The target was RelE, the toxin of an addiction module from Verrucomicrobiota, or possibly one domain of that protein. Its binding site combined a helical face, neighbouring strands and a loop near the C-terminus.

Target sequence: MKTLIIRTGARLTIRAIATGTDENGRDKCPTLGFLQEQAALREGEMDKLAALLTETANNGPPHDDKKFKDLPGTDKIYEFKTSGGIRLFCFWDEGSLIVCTHGYLKGAQKAPKNEIQRAERFKRDYFQAKKDGGLIHAEPKRPSLR

Starting binder, a 90-residue minibinder: MSLKEKLEKIMKNNSLAEVKGDTVYLSADDSDPENPEDITVTISKEELKSDPELRKELKELRRKYAKQGSKVNPSAFFALDILMAIVNKK

In silico complex, binder last:
Amino acid sequence: MKTLIIRTGARLTIRAIATGTDENGRDKCPTLGFLQEQAALREGEMDKLAALLTETANNGPPHDDKKFKDLPGTDKIYEFKTSGGIRLFCFWDEGSLIVCTHGYLKGAQKAPKNEIQRAERFKRDYFQAKKDGGLIHAEPKRPSLR
Amino acid sequence: MSLKEKLEKIMKNNSLAEVKGDTVYLSADDSDPENPEDITVTISKEELKSDPELRKELKELRRKYAKQGSKVNPSAFFALDILMAIVNKK
């Protein structure tokens, strides 16, 4: 299992899970696929999410349940939220790290049970890979400044 | 090399973006075997706002890569999205 950097900030790093490679050797990243879809259809909502992720990495998650919230009754799954219905599921890891699993566009109802279960499966697989020594945090090949 | 040329190389290569405050740091390998070299871009919010042609190009690039599906390097798309967030917050 591999993770890719979404944001690096003064308070924490935000990463996205990659679940293998496609036929062209590119990382398969559910978060990327969702964000690309939203960028094509709902640019204003993508701009809100990008700002929220940047703010979170630099200052920590906002204390505003309209933007960042735990999901009650789950295995410590959290979501980033925009007013237009973007939901990005994530969980915490040690070392000031937030790990995003995938995105979901909320309709009139709360998140479907299967999307929450999918996020919980990603979390279990992540920590299993970490325990087995099979977790790779993708890093730059060299420092951006030094 | 100009800022626009550096950004184009970053979008074509495996890249990493870091955001610290109002500054974005981007890095990619130059894959030219004759002259291999790191490409590093440091862009402030003010630099992005001062060039309206760059803002337009970044918007067009994000629209382009939003339609590419899995053919896009994920790190390059995330970096582009960071730049767009900064440009849009005048």
């Amino acid at each position: 299992m591999k993770t890719l950097i979404i944001r690096t900030g003064a308070r924490l790093t935000i990463r996205a899970i990659a679940t293998g490679t496609d036929e062209n050797g590119r990382d398969k990243c559910p978060t990327l696929g969702f964000l690309q879809e939203q960028a094509a259809l709902r640019e204003g909502e993508m701009d809100k999410l990008a700002a929220l992720l940047t703010e979170t990495a630099n200052n920590g998650p906002p204390h505003d349940d309209k933007k960042f919230k735990d999901l009650p009754g789950t295995d410590k799954i959290y979501e980033f939220k925009t007013s237009g219905g973007i939901r990005l599921f994530c969980f915490w890891d040690e070392g000031s790290l937030i790990v995003c699993t995938h995105g979901y566009l909320k309709g009139a109802q709360k998140a479907p049970k299967n999307e929450i279960q999918r996020a919980e499966r990603f979390k279990r697989d992540y920590f299993q890979a970490k325990k087995d020594g099979g977790l790779i945090h993708a890093e730059p090949k060299r420092p951006s400044l030094r | 090399m100009s800022l626009k040329e550096k950004l184009e190389k970053i979008m074509k290569n495996n890249s990493l973006a870091e955001v610290k405050g109002d500054t974005v740091y981007l890095s990619a390998d130059d894959s030219d075997p004759e002259n291999p070299e790191d490409i590093t871009v440091t862009i402030s919010k003010e630099e992005l706002k001062s060039d309206p042609e760059l803002r337009k190009e970044l918007k067009e690039l994000r629209r382009k890569y939003a339609k590419q599906g899995s053919k896009v390097n994920p790190s390059a798309f995330f970096a582009l999205d960071i730049l767009m967030a900064i440009v849009n917050k005048k």

The binder's fourth helix lay along the helical face, with Pro74, Phe77 and Phe78 against target Leu32 and its neighbours, and Asp81 and Ile82 at target Arg7. The binder's third helix reached target Glu43 and Asp47, while its first strand met target Thr8 and Pro140.

All structures and binding effects described here were computed, and none was measured. Each variant was made from, and compared with, the baseline, meaning the best design up to that point.

## Variant 1: D81E and I82T

This pair in the fourth helix was predicted to be neutral. Binder Asp81 had formed a salt bridge with target Arg7, whereas the longer glutamate lay against target Met46, near the like charge of Asp47. Binder Thr82 packed on Arg7 as isoleucine had. The bridge therefore seemed dispensable, but neither edit was kept.

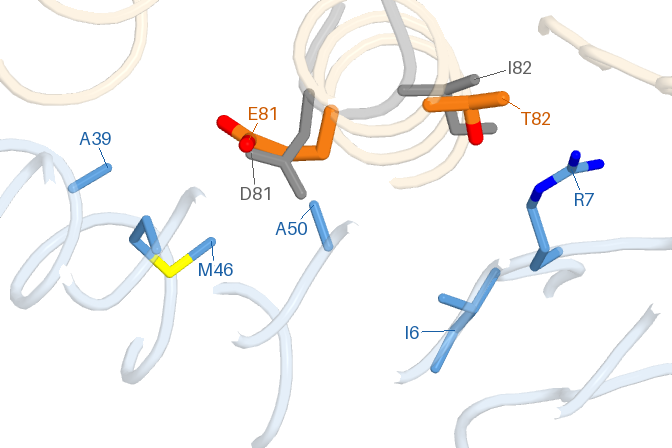
D81E and I82T near target Arg7, Met46 and Ala50, with old side chains gray, new ones orange and target residues blue. The close-ups each come from a single predicted structure, whose polar contacts are dashed; the text follows the consensus of the predictions, so the two can differ.

## Variant 2: D38W and G69Y

Predicted affinity fell with these two loop edits, and the complex could not be modelled reliably. Binder Asp38 had only grazed target Arg142, while the backbone of Gly69 had hydrogen-bonded to target Gln36. Glycine allows backbone angles that tyrosine disfavors, so that loop may have been strained.

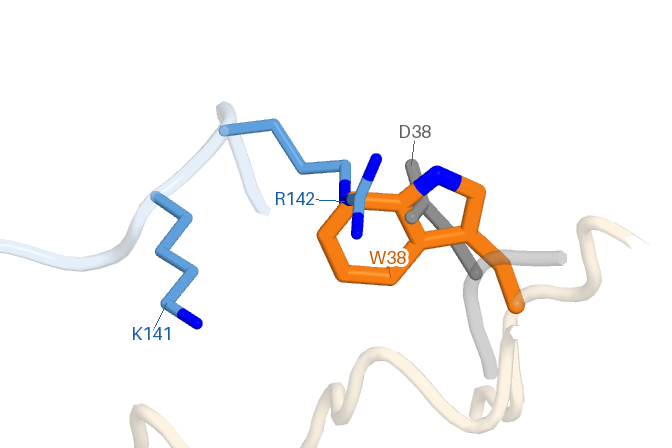
D38W laid onto the baseline pose, beside target Lys141 and Arg142.

## Variant 3: A66Q and F78W

The variant scored far below the baseline and had no trustworthy pose. Binder Ala66 had rested on target Ala39 and Ala40, and binder Phe78 among target Ile6, Ala16, Leu32 and Leu35. Both edits added bulk at nonpolar contacts, so either could have crowded the interface.

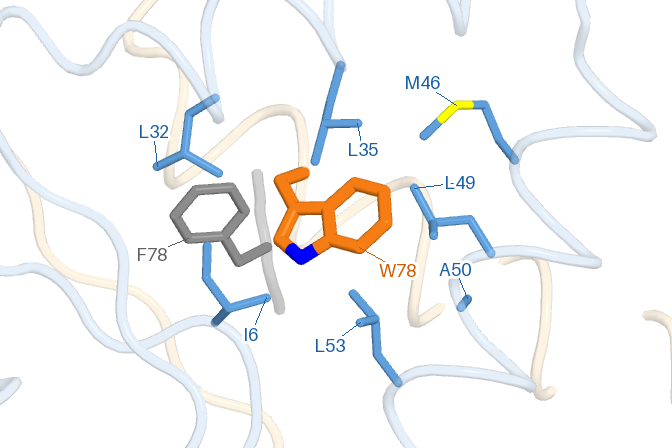
F78W among target Ile6, Leu32, Leu35, Met46 and Leu53.

## Variant 4: T40V and K71P

The predicted effect of these loop edits was negative, and the binder's placement became uncertain. Binder Thr40 had made no lasting contact, but the backbone of Lys71 had hydrogen-bonded to target Arg26. Proline restricts the backbone and lacks an amide hydrogen, making it the likelier cause.

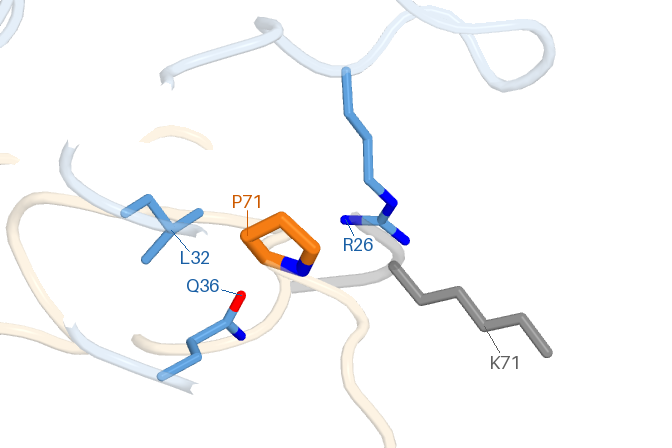
K71P laid onto the baseline pose, near target Arg26, Leu32 and Gln36.

## Variant 5: L16V, R63F and A66D

Predicted affinity dropped steeply, with no dependable model of the complex. Valine shortened binder residue 16, which had packed on target Pro140. Phenylalanine could not preserve the salt bridge from binder Arg63 to target Glu43, and Asp66 brought a charge to a position facing two target alanines. Any of these could have contributed.

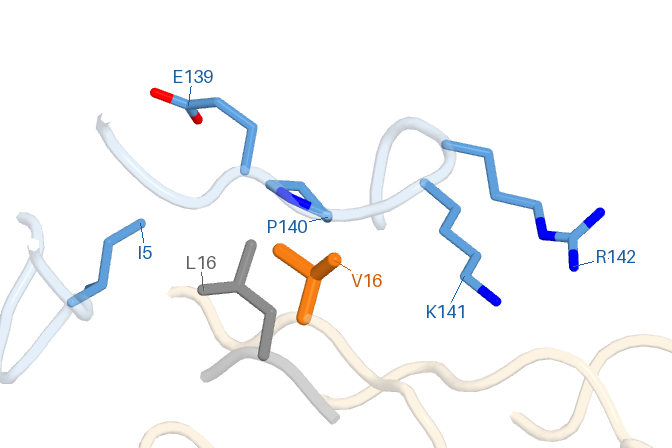
L16V laid onto the baseline pose, beside target Glu139, Pro140 and Lys141.

## Variant 6: E18I, F78Y and A85Y

Together these were predicted to be deleterious, and the pose was uncertain. Binder Glu18 had lain against target Thr8, and binder Ala85 against target Ala50, where a ring might not fit. Tyrosine at binder position 78 also added a hydroxyl, which is costly to bury without a hydrogen-bond partner.

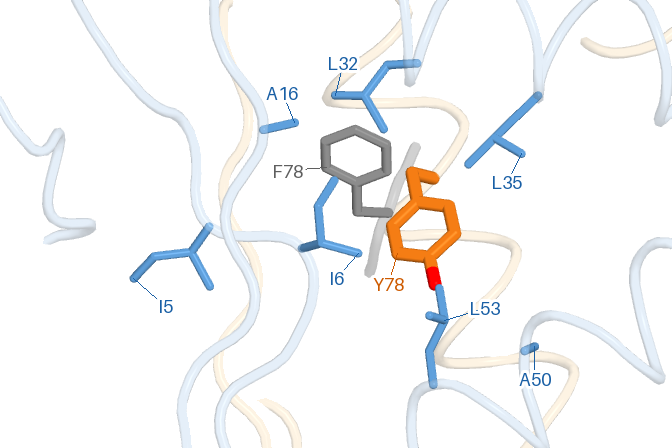
F78Y near target Ile6, Ala16, Leu32 and Leu35.

## Variant 7: A17L and F77Y

This variant scored below the baseline and could not be placed reliably. Binder Ala17, in the first strand, had brushed target Ile5 and Thr8, while binder Phe77 had packed on target Leu32, Leu35 and Gln36. Extra bulk at either position might have interfered.

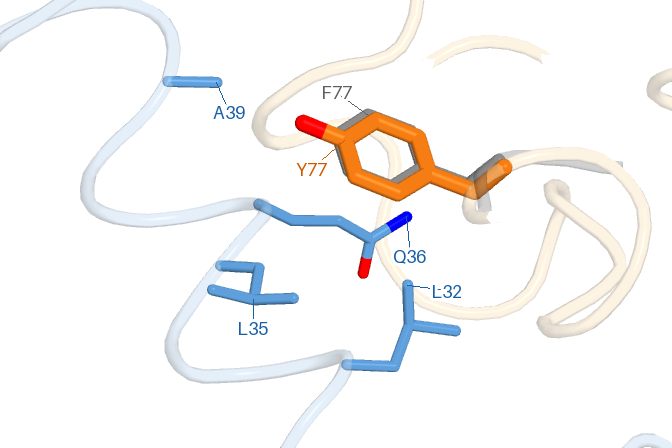
F77Y beside target Leu32, Leu35, Gln36 and Ala39.

## Variant 8: E18Q and K89H

Predicted affinity was essentially unchanged. Where binder Glu18 had packed on target Thr8, glutamine hydrogen-bonded to it and lay against target Ile5 and Pro140. Binder residue 89 made no lasting contact in either form. The new contacts brought no evident benefit, and the starting design remained the baseline.

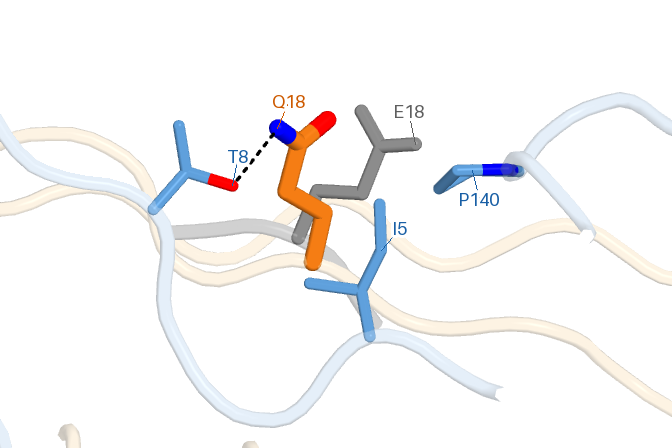
E18Q near target Ile5, Thr8 and Pro140, with the old binder laid onto the new pose.

## Variant 9: D29E and P74S

Predicted affinity rose. At the start of the fourth helix, binder Pro74 had packed on target Leu4 and Leu32. Serine retained the Leu32 contact and hydrogen-bonded to target Gln36 through polar chemistry that proline lacked. Binder residue 29, in a loop, went from grazing target Lys141 to no lasting contact.

The pose also shifted. The backbone of binder Lys12 gained a hydrogen bond to target Arg26, and binder Asn14 settled against target Gly25 and Arg26, while binder Arg63 left target Glu43. The benefit may have come from this repositioning as a whole. Both edits entered the baseline.

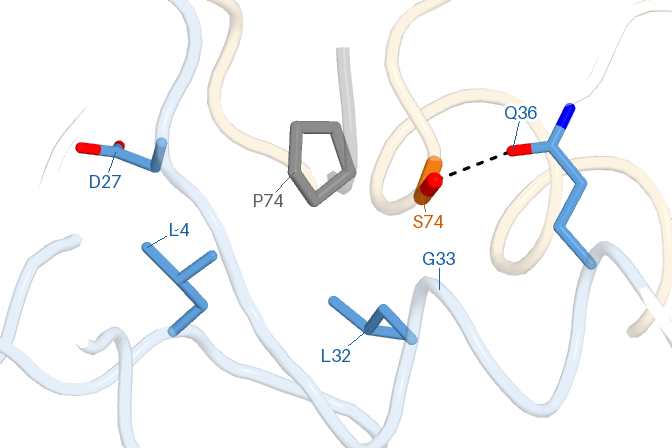
P74S beside target Leu4, Leu32 and Gln36.

## Variant 10: V19L and D38E

These conservative edits were predicted to be neutral and were not kept. Like valine, binder Leu19 packed on target Arg7 and used its backbone to hydrogen-bond with Arg7 and Thr8. Binder Glu38 preserved the salt bridge that aspartate now made with target Lys141. Unchanged chemistry plausibly explained the unchanged result.

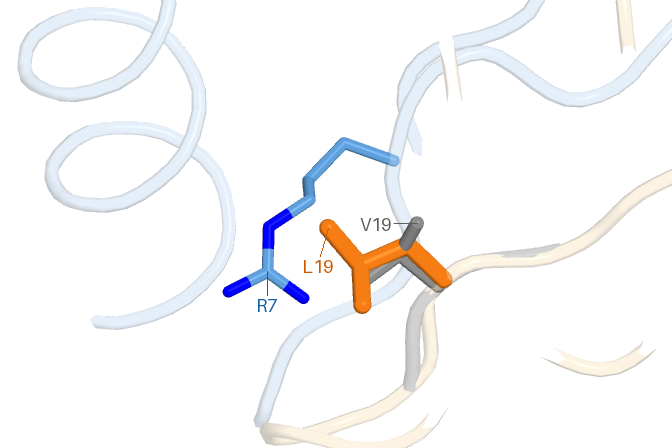
V19L beside target Arg7.

## Variant 11: K71R and V72A

The variant scored level with the baseline, which stayed in place. Binder Lys71 now only grazed target Arg26, and arginine restored a backbone hydrogen bond there without apparent gain. Binder residue 72 was peripheral to target Arg26 and Gln36 as either valine or alanine.

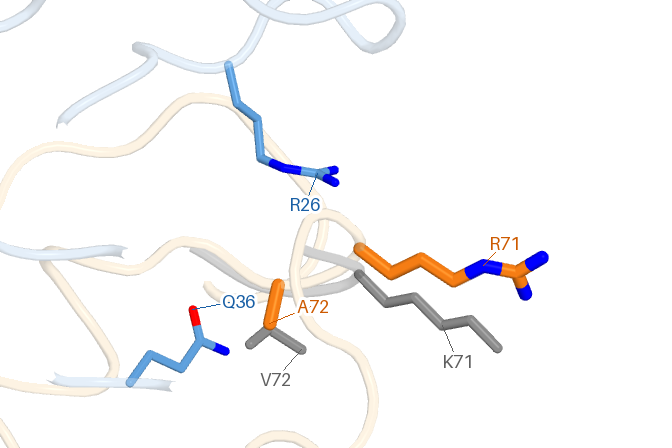
K71R and V72A near target Arg26 and Gln36.

## Variant 12: A66G and F78Y

The predicted effect was negative. Glycine removed the methyl group with which binder Ala66 had packed on target Ala40, and may have destabilized the third helix. Binder Tyr78 kept phenylalanine's neighbours, target Ile6, Leu32, Leu35, Met46 and Leu53. None of those side chains was a good partner for a hydroxyl, so either edit could have been responsible.

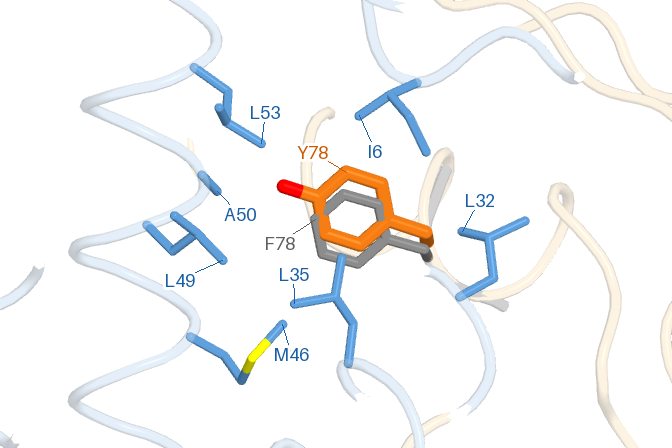
F78Y among target Ile6, Leu32, Leu35, Met46 and Leu53.

## Variant 13: Y25L, S27A and F77K

This trio was predicted to be beneficial. In the binder's second strand, Tyr25 had packed on target Arg142, whereas leucine also reached Pro140 and Pro143, whose nonpolar rings suited an aliphatic side chain. Binder Ala27 stayed on Pro140 but lost serine's hydrogen bond to the target Lys141 backbone.

Binder Lys77 only brushed target Gln36 and Ala39, where phenylalanine had packed, so the ring seemed unnecessary in this pose. Elsewhere, binder Ile82 gained contact with target Ala50. Better nonpolar packing may have outweighed the losses, though no edit was isolated. All three were carried forward.

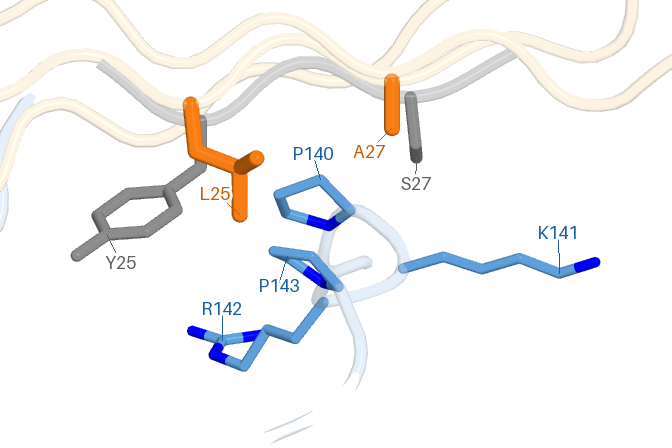
Y25L and S27A against target Pro140, Lys141, Arg142 and Pro143.

## Variant 14: L25Y, D81Y and A85K

Predicted affinity fell sharply. Restoring tyrosine at binder position 25 gave up the contact with target Pro140. Binder residues 81 and 85 had been marginal to the interface. Now Tyr81 packed on target Met46 and hydrogen-bonded to Asp47, while Lys85 formed salt bridges with target Glu43 and Asp47. These favorable-looking contacts did not explain so large a loss.

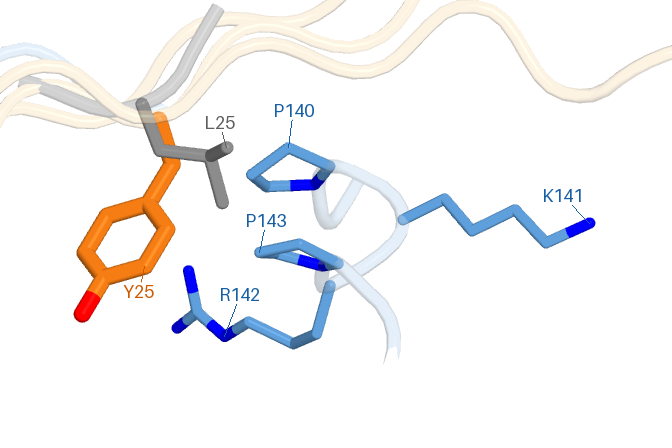
L25Y beside target Pro140, Arg142 and Pro143.

## Variant 15: K12P and I82V

The variant scored far below the baseline, with no reliable pose. Proline in the first helix could have distorted the backbone through which binder Lys12 bonded to target Arg26. Valine shortened binder residue 82, which had packed on target Arg7 and Ala50. Since the similarly sized threonine had been tolerated there earlier, proline was the stronger suspect.

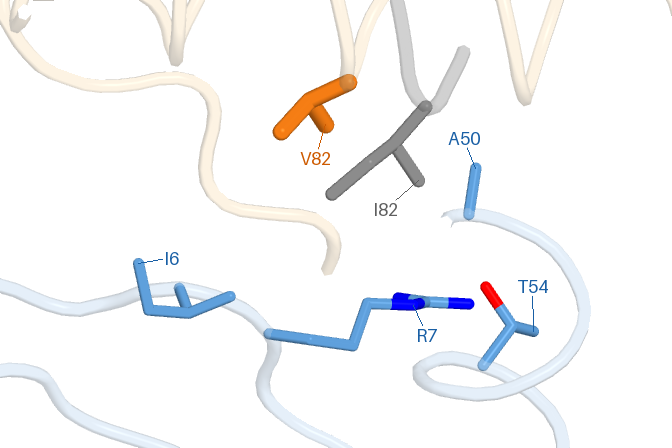
I82V laid onto the baseline pose, near target Ile6, Arg7, Ala50 and Thr54.

## Variant 16: T40I and I82L

The predicted effect was positive. Binder Thr40 had only grazed target Lys141, whereas isoleucine packed on Pro143, adding a nonpolar contact at the target's terminal loop. Binder Leu82 retained target Arg7 and Ala50 as partners, and leucine generally suits a helix better than isoleucine.

Binder Asn14 and Glu18 gained hydrogen bonds to target Asp27 and Thr8, respectively, although binder Asp38 lost its salt bridge with Lys141. Either edit could have helped, and both joined the baseline.

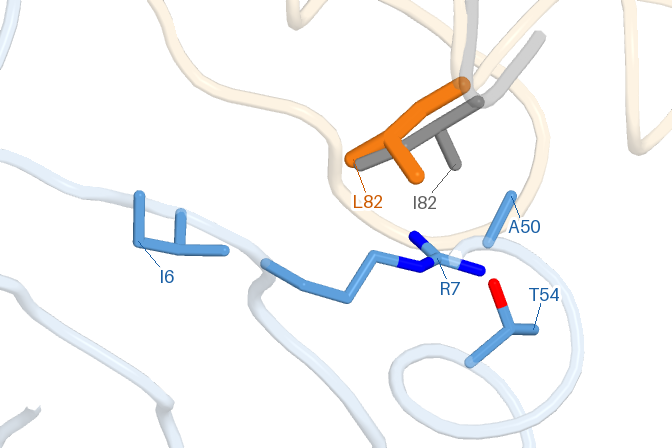
I82L near target Ile6, Arg7, Ala50 and Thr54.

## Variant 17: S31P and D81Y

These edits were predicted to be strongly deleterious and left the pose uncertain. Binder Ser31 had been at the fringe of target Lys141, and binder Asp81 at that of target Ala39. Proline may have reshaped its loop, but tyrosine at 81 had now accompanied two large losses, suggesting a poor fit there.

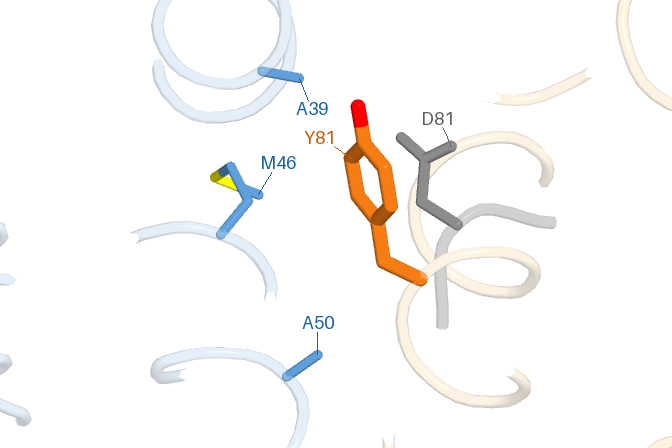
D81Y near target Ala39, Met46 and Ala50.

## Variant 18: I40T and N73D

Predicted affinity fell. Returning binder residue 40 to threonine reduced its packing on target Pro143 to a glancing touch. Binder Asp73 likewise only grazed target Arg26, where asparagine had packed, despite the complementary charge. The result fitted a useful role for Ile40 without isolating it.

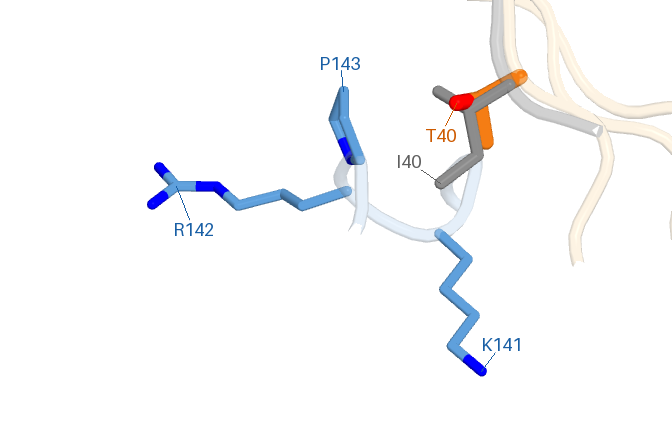
I40T beside target Lys141, Arg142 and Pro143.

## What the target wants from a binder

The best design was variant 16, carrying Y25L, S27A, D29E, T40I, P74S, F77K and I82L. It scored far above the starting design, and its interface was modelled with confidence.

Final binder: MSLKEKLEKIMKNNSLAEVKGDTVLLAAEDSDPENPEDIIVTISKEELKSDPELRKELKELRRKYAKQGSKVNSSAKFALDLLMAIVNKK

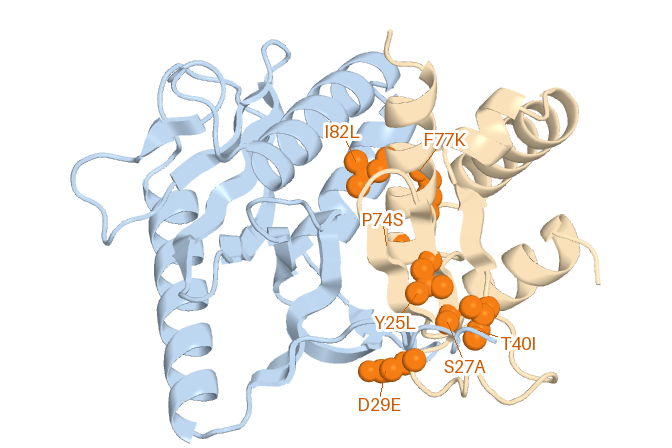
The final complex, with the target pale blue, the binder pale orange and side chains that differ from the start as orange spheres.

Because edits always came in groups, the preferences at individual positions remained inferences. On the helical face, the predictions favored phenylalanine at binder position 78, in the nonpolar pocket of target Ile6, Leu32, Leu35, Met46 and Leu53. Beside it they favored leucine at 82 against target Arg7 and Ala50, and a small serine at 74 against Leu32. Lysine could replace the ring at 77 once the pose had shifted.

At the target's terminal loop, the predictions favored nonpolar side chains on the prolines: binder Leu16 and Leu25 on Pro140, and Pro33 and Ile40 on Pro143. Much of the remaining interface involved backbone hydrogen bonds. Binder Val19 and Gly21 engaged the target strand at Arg7 and Thr8, binder Lys12, Ser70 and Lys71 held target Arg26, and binder Gly69 met target Gln36.

The predictions argued against tyrosine or tryptophan at binder position 78, tyrosine at 69 or 81, replacing Ala66, and proline at the backbone contacts of 12 and 71. Extra salt bridges to target Glu43 and Asp47 did not rescue predicted affinity. Overall, the models favored well-fitted nonpolar packing, supported by an undisturbed hydrogen-bonding backbone.